Q: The target is phospholipase D from Arcobacter, possibly just one domain of it, and the binder is a 65-residue minibinder.

Target sequence: MSKIFLVLFLLFSSSFASSKIYFLPKDAKIASEKIVLLIDNAKSSIDISMYNLSYNKLIDSLKRASKRGVIISLYLDKSKFKKSDKINNLVKNNGIKYKVLEKKNHLKLALFDKSIAVFGSANWTKESFGDNLEIIYMTDEHKDINQINEIFNSLEKNY

Starting binder: SEEDVREIVALVREIREILADLVMLPNSIRNKGRGGPSPEDREEMARLMSELAEAIRKLFAVLAR

Backbone model:
């Protein structure tokens, strides 16, 4: 197979997925800006399971998405929900669907339009992006997306 | 060669990722409601364009050898 034919095949292949690791704090700017891009370009839905959510850049982009009519569903940690005026204000004042989980929710997981996932060790806080050693993984690999969709279904139905 | 194939796959993946970001960025700038691109937006655009040019240059180098 010629190299040129391979390039053309890969450019037009719908099954050609991508995955990328971001290492924080080194990649903090690029990773946070990519999350803002994903939120601002979401068309239908954003599902997020997040232990701690206070990063204004990300919160502001979620508010914009809700105003555009994107259905945002948050799965929240009970103890952080009780303590955080910022999380409470976000979900109560912006038309965002939420569920406070009974089991401790230590996930840092987002799914955009049921088709692109972002997860890793980093809470969506300025501290996690700027001060901590963290990894964020971003993928549209179909097998991973199918599993992540099932996780969100389970969070909704079983917790 | 197997090495060339692996490098082509990696470069095409990178190019597709950069192009996706370049498609998304104008919409994100508009959604922020700032009345146009900020200095930070322009820097991000320039970075993405520079990365794209470099990835394309590398791809052509692989195609030529």
């Amino acid at each position: 197979m010629s190299k040129i034919f391979l390039v053309l095949f890969l450019l037009f292949s719908s099954s050609f997925a991508s995955s990328k690791i971001y290492f924080l704090p080194k990649d903090a700017k690029i990773a946070s800006e990519k999350i803002v891009l994903l939120i601002d370009n979401a068309k239908s839905s954003i599902d997020i399971s997040m232990y701690n959510l206070s990063y204004n850049k990300l919160i502001d982009s979620l508010k914009r998405a809700s105003k555009r009519g994107v259905i945002i569903s948050l799965y929240l940690d009970k103890s952080k929900f009780k303590k955080s005026d910022k999380i409470n204000n976000l979900v109560k004042n912006n038309g965002i669907k939420y569920k406070v989980l009974e089991k401790k929710n230590h996930l840092k997981l987002a799914l955009f339009d049921k088709s692109i996932a972002v997860f890793g060790s980093a809470n969506w806080t300025k501290e996690s992006f700027g001060d901590n050693l963290e990894i964020i993984y971003m993928t549209d690999e179909h097998k991973d997306i199918n599993q992540i969709n099932e996780i969100f279904n389970s969070l909704e139905k079983n917790y | 060669s197997e090495e060339d194939v692996r490098e082509i796959v990696a470069l095409v993946r990178e190019i597709r990722e950069i192009l996706a970001d370049l498609v998304m960025l104008p919409n994100s700038i508009r959604n922020k409601g700032r009345g146009g691109p900020s200095p930070e937006d322009r820097e991000e655009m320039a970075r993405l364009m520079s990365e794209l040019a470099e990835a394309i240059r590398k791809l052509f180098a692989v195609l030529a050898r």

Where does the binder sit?

A: Its two helices cover a hydrophobic target stretch from L6 to F16, and a target helix bearing I30, E33, K34, L37, D40 and N41. All structures and binding effects here come from computation rather than measurement.

Q: The starting design is the baseline until something outranks it. How does the first trial, R13N+R16I+S28D+L59F, fare?

A: It ranks far worse, with no reliable pose. In the baseline, binder R13 and R16 hydrogen-bond to the target backbone around F16, S28 bonds to target D40, and L59 touches target V7. Isoleucine cannot make arginine's side-chain bonds, and aspartate may repel D40, but no single swap can be blamed.

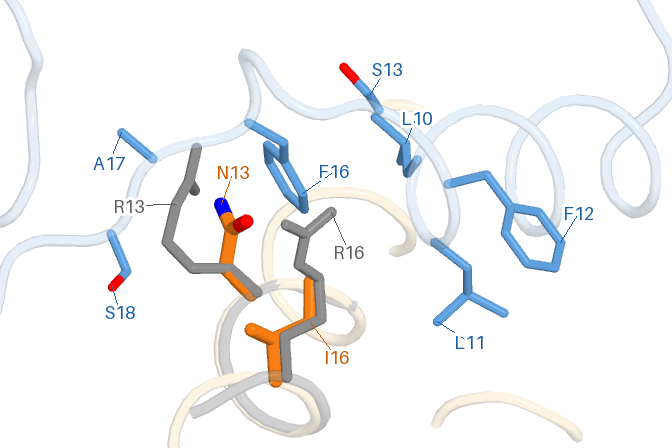
R16I and R13N are overlaid on the baseline pose near target L10, F16 and A17, with old side chains gray, new ones orange and target residues blue. Only one of the repeated predictions is pictured each time, with dashes for its possible hydrogen bonds; the text counts only contacts that most of the models share.

Q: What about E44F?

A: It ranks better and becomes the baseline. Binder E44 has no consistent partner, whereas F44 lies against target I30, E33 and L37. The ring probably helps by covering nonpolar surface on that helix.

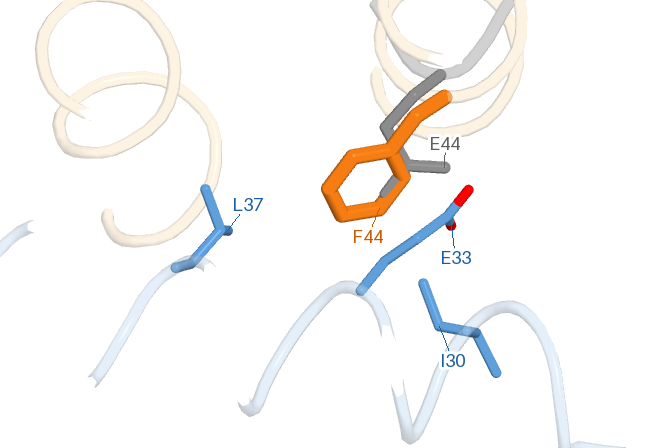
E44F is shown with target I30, E33 and L37.

Q: And R13H+D21E+L25F+L63Y?

A: This trial underperforms badly in silico, and the binder cannot be placed with confidence. The original residues span the site: R13 meets target F16 and A17, D21 forms a salt bridge with target K34, L25 touches target L37, and L63 touches target K3 and V7. The larger rings may not fit.

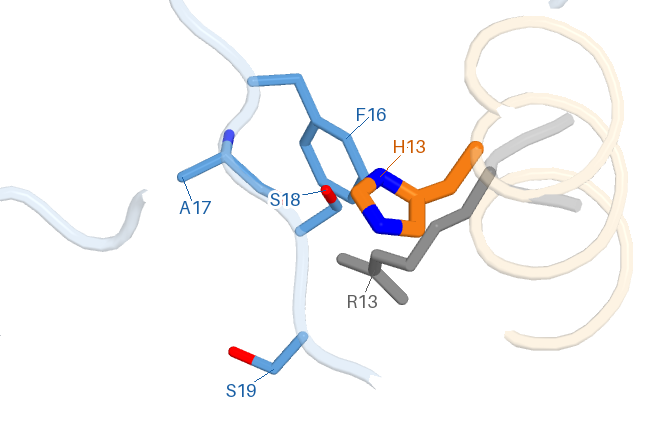
R13H appears beside target F16, A17 and S18.

Q: What does E40Q do?

A: It ranks about level, so the baseline stays. Binder E40 lies near the like charge of target E33 but pairs with target K57, while Q40 only grazes E33. Losing a repulsion and an attraction together may cancel out.

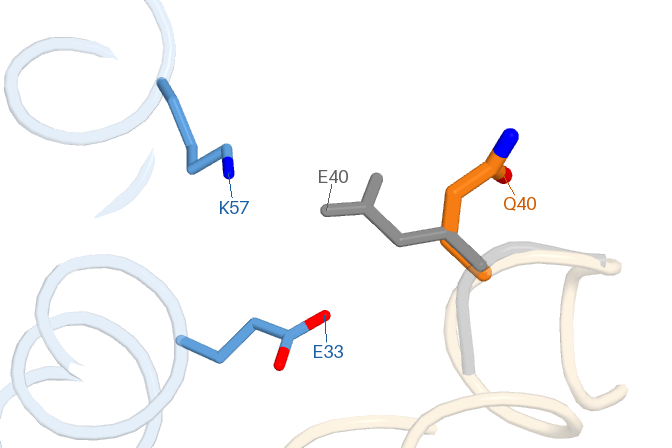
E40Q is drawn with target E33 and K57.

Q: How about V12I+R16Q?

A: The pair ranks worse. Binder V12 nestles among target V7, L10, L11 and F16, but I12 keeps only L10. Binder Q16 loses arginine's bonds to the backbone of target L10 and S13, plausibly for lack of reach. Either swap could be responsible.

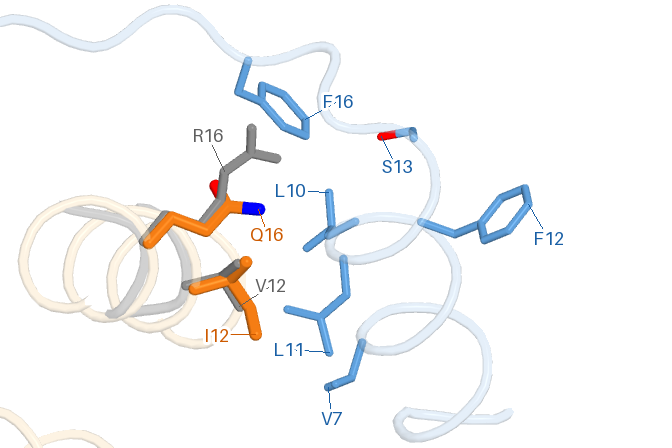
V12I and R16Q are shown with target V7, L10, L11, S13 and F16.

Q: And I8G+M24N?

A: It underperforms in silico. Glycine gives up binder I8's contact with target K3 and L6, and neighboring binder D4 and V5 lose theirs too. Binder N24 still meets target N41 but lacks methionine's contact with L37 and L38, so both swaps shed hydrophobic packing.

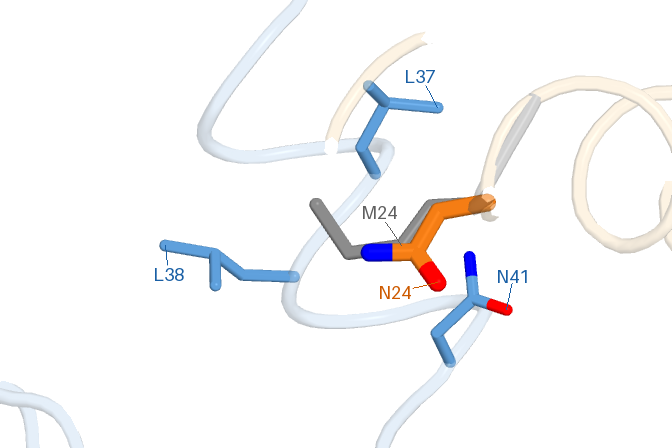
M24N appears with target L37, L38 and N41.

Q: What happens with F44Y?

A: Tyrosine ranks worse. It still touches target E33 and L37, but no longer I30. The only chemical difference is a hydroxyl, which may be poorly accommodated on this largely nonpolar patch.

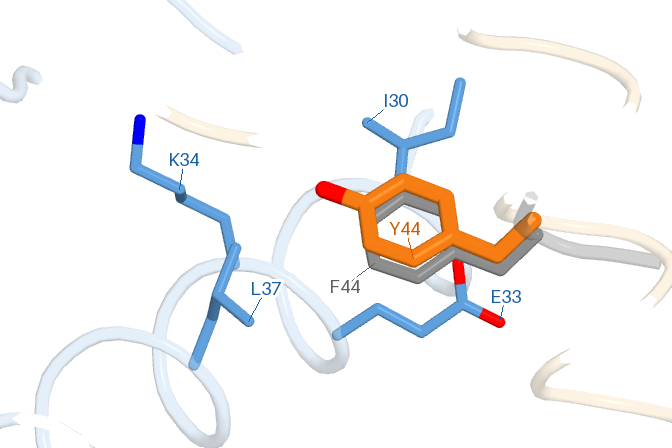
F44Y is drawn beside target I30, E33, K34 and L37.

Q: And S28P?

A: This swap ranks far worse and leaves no dependable pose. Binder S28 hydrogen-bonds to target D40. Proline removes that hydroxyl and probably distorts the binder helix as well.

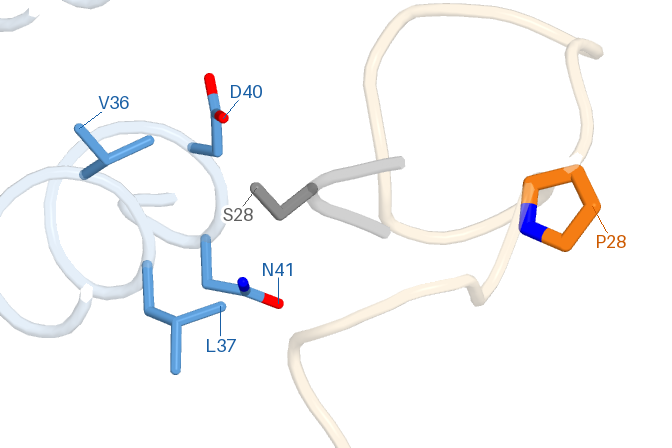
S28P is overlaid on the baseline pose near target L37, D40 and N41.

Q: How does N31V+F44M fare?

A: It outperforms the baseline in silico, and both swaps carry forward. Binder V31 trades asparagine's bond to the target D40 backbone for added packing against target R68. Binder M44 keeps target E33 and L37 but loses I30, while binder M24 gains target K34. Valine may supply the benefit, though this trial doesn't isolate it.

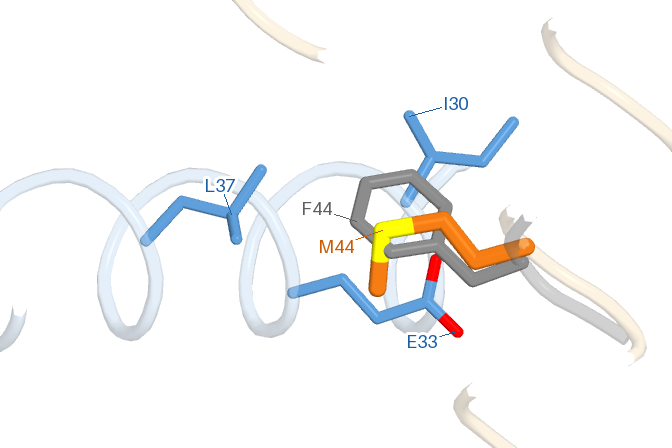
F44M is shown with target I30, E33 and L37.

Q: What about V5T+R13K+P26A+M44F?

A: It ranks better and becomes the baseline. Binder F44 regains target I30, while T5 still touches target L6, and K13 keeps arginine's contacts with target F16 and A17. Binder position 26 has no stable contact either way, but alanine suits a helix better than proline. The ring and a steadier helix may outweigh the contacts that binder V9 and V12 lose with target F16.

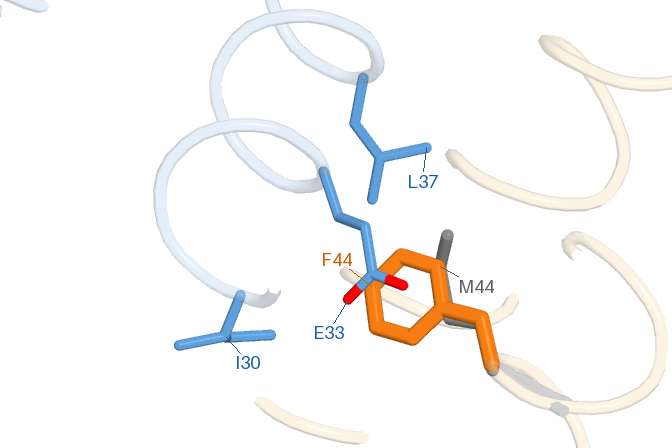
M44F appears beside target I30, E33 and L37.

Q: And R16H+E17R+K32P+R47K?

A: It underperforms by a wide margin in silico. Binder H16 touches target F16 but loses arginine's backbone bonds, and R17 brings a positive charge near target K20. Binder P32 scarcely reaches target R64, and K47 trades a salt bridge with target E33 for contact with I30. Several of these changes may add up.

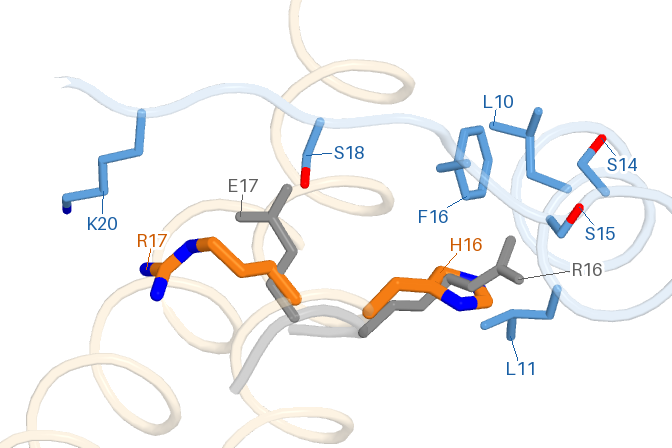
R16H and E17R are drawn with target L10, F16, S18 and K20.

Q: What comes of K13D+D21P+L25V+S28A?

A: The trial ranks far worse, and its pose is too uncertain to read. The swaps remove the binder carboxylate that pairs with target K34 and the hydroxyl that bonds to target D40, and shorten the side chains facing target F16 and L37. A mid-helix proline probably adds strain.

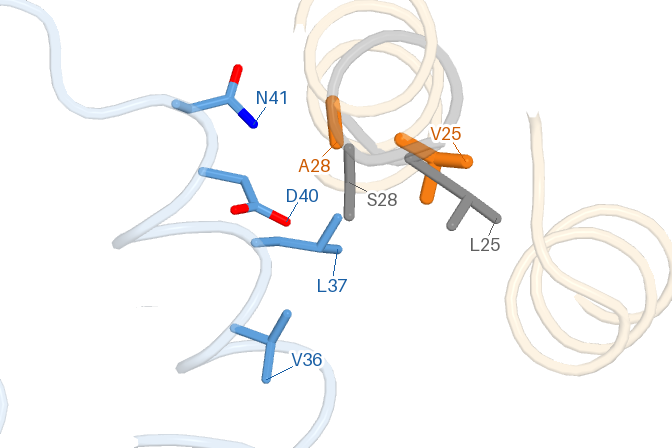
S28A and L25V are shown with target L37, D40 and N41.

Q: How about V12M+K32Y?

A: It ranks far worse. Binder M12 keeps valine's partners, and Y32 even adds hydrogen bonds to target R68 and the R64 backbone. However, binder N27 and V31 lose contact with target D40. Bulkier side chains may displace their neighbors, but the contacts don't explain so large a drop.

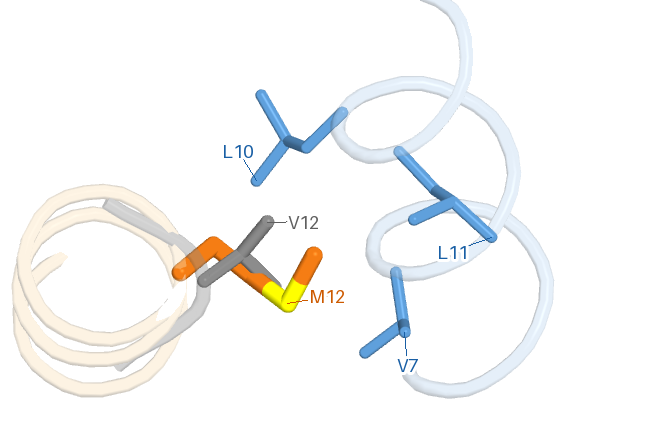
V12M appears with target V7, L10 and L11.

Q: And I8P+D21E?

A: This pair underperforms heavily in silico. Binder E21 preserves the salt bridge with target K34, though not the packing. Binder P8 loses target K3 and L6, and D4 loses its salt bridge to K3, suggesting that proline unsettles the start of the helix.

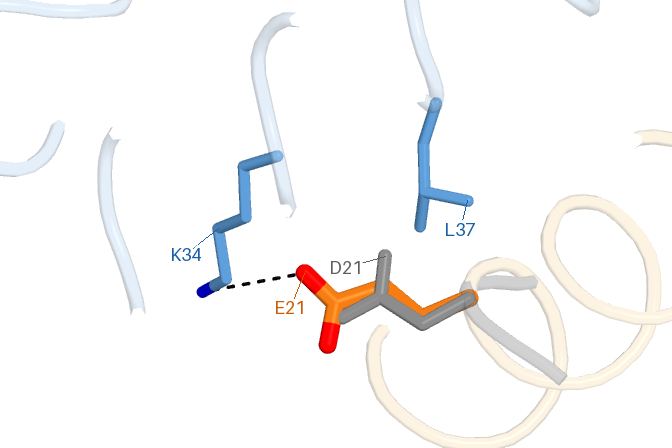
D21E is drawn beside target K34 and L37.

Q: What does T5V+K13R+V31N+F44A do?

A: It ranks far worse. Three swaps restore starting residues, with binder R13 here missing the bond to target A17, and N31 giving up target R68. Binder A44 only brushes target E33, leaving I30 and L37. Losing the ring is a likely cost, though it isn't isolated.

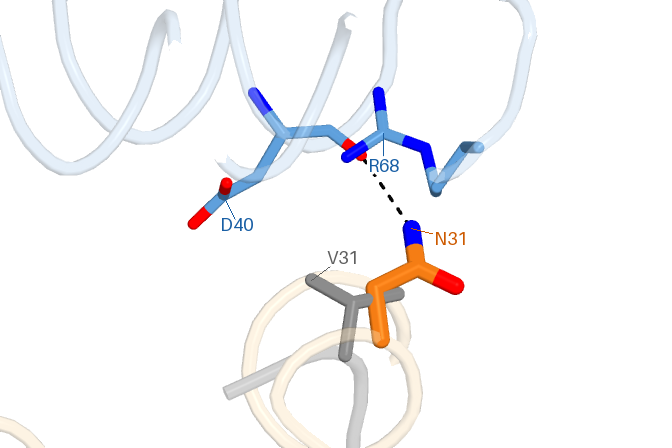
V31N is shown with target D40 and R68.

Q: And E17L+N27S+V31D+R47Y?

A: In silico, it underperforms sharply. Binder S27 loses asparagine's bonds to target D40 and N41, and D31 loses valine's contacts, perhaps repelled by D40. Binder L17 gains target K20, and Y47 exchanges the salt bridge with target E33 for contact with I30, apparently without compensating.

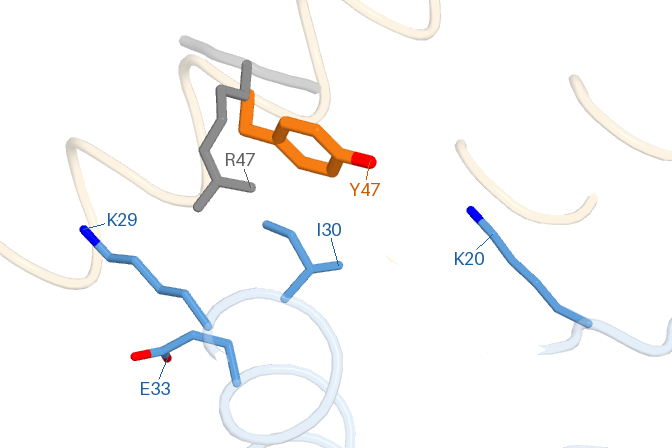
R47Y appears with target K20, K29, I30 and E33.

Q: How does I8A+R47L fare?

A: It ranks worse, so the baseline stays. Binder A8 no longer reaches target K3 or L6, and D4 again loses K3. Binder L47 gives up the salt bridge with target E33 and hardly meets I30. Either loss could matter.

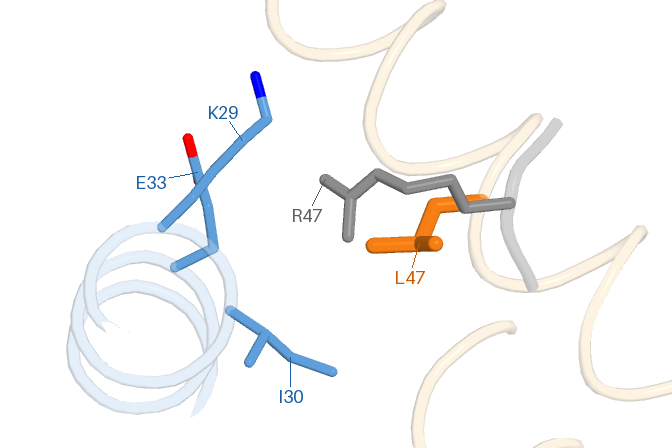
R47L is drawn with target K29, I30 and E33.

Q: Which design is best overall?

A: The one carrying V5T+R13K+P26A+N31V+E44F, which ranks far better than the start and has a confidently predicted interface.

Its sequence: SEEDTREIVALVKEIREILADLVMLANSIRVKGRGGPSPEDREFMARLMSELAEAIRKLFAVLAR

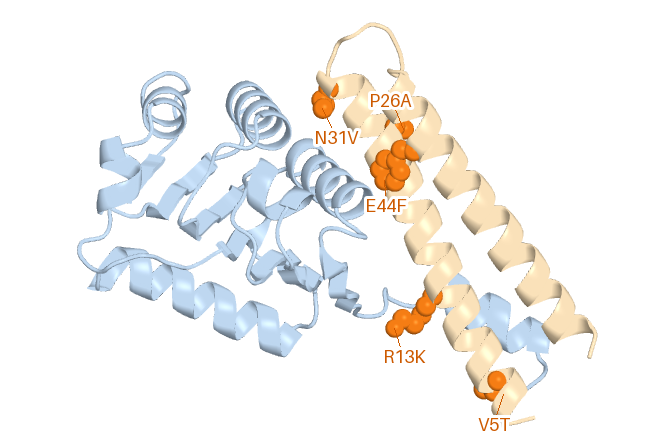
The final complex has the target in pale blue and the binder in pale orange, with side chains that differ from the start as orange spheres.

Q: What does this target want from a binder?

A: The predictions favor a large nonpolar side chain at binder position 44, against target I30, E33 and L37. This is the clearest lesson, since single swaps put phenylalanine above both glutamate and tyrosine.

Other preferences rest mostly on combined swaps and are less certain. Along the target's hydrophobic stretch, the predictions favor binder I8 and V12 for packing, with lysine or arginine at 13 and arginine at 16 to reach the target backbone. Along the target helix, they favor binder D21 and R47 for salt bridges to K34 and E33, and nonpolar binder M24 and L25 over L37. Around target D40 and N41, they favor hydrogen bonds from binder N27 and S28, with valine at 31.

They disfavor new prolines in the first helix, acidic binder residues facing target D40, and shrinking the side chains that pack against the target. Added contacts may count for little when their neighbors' contacts are lost.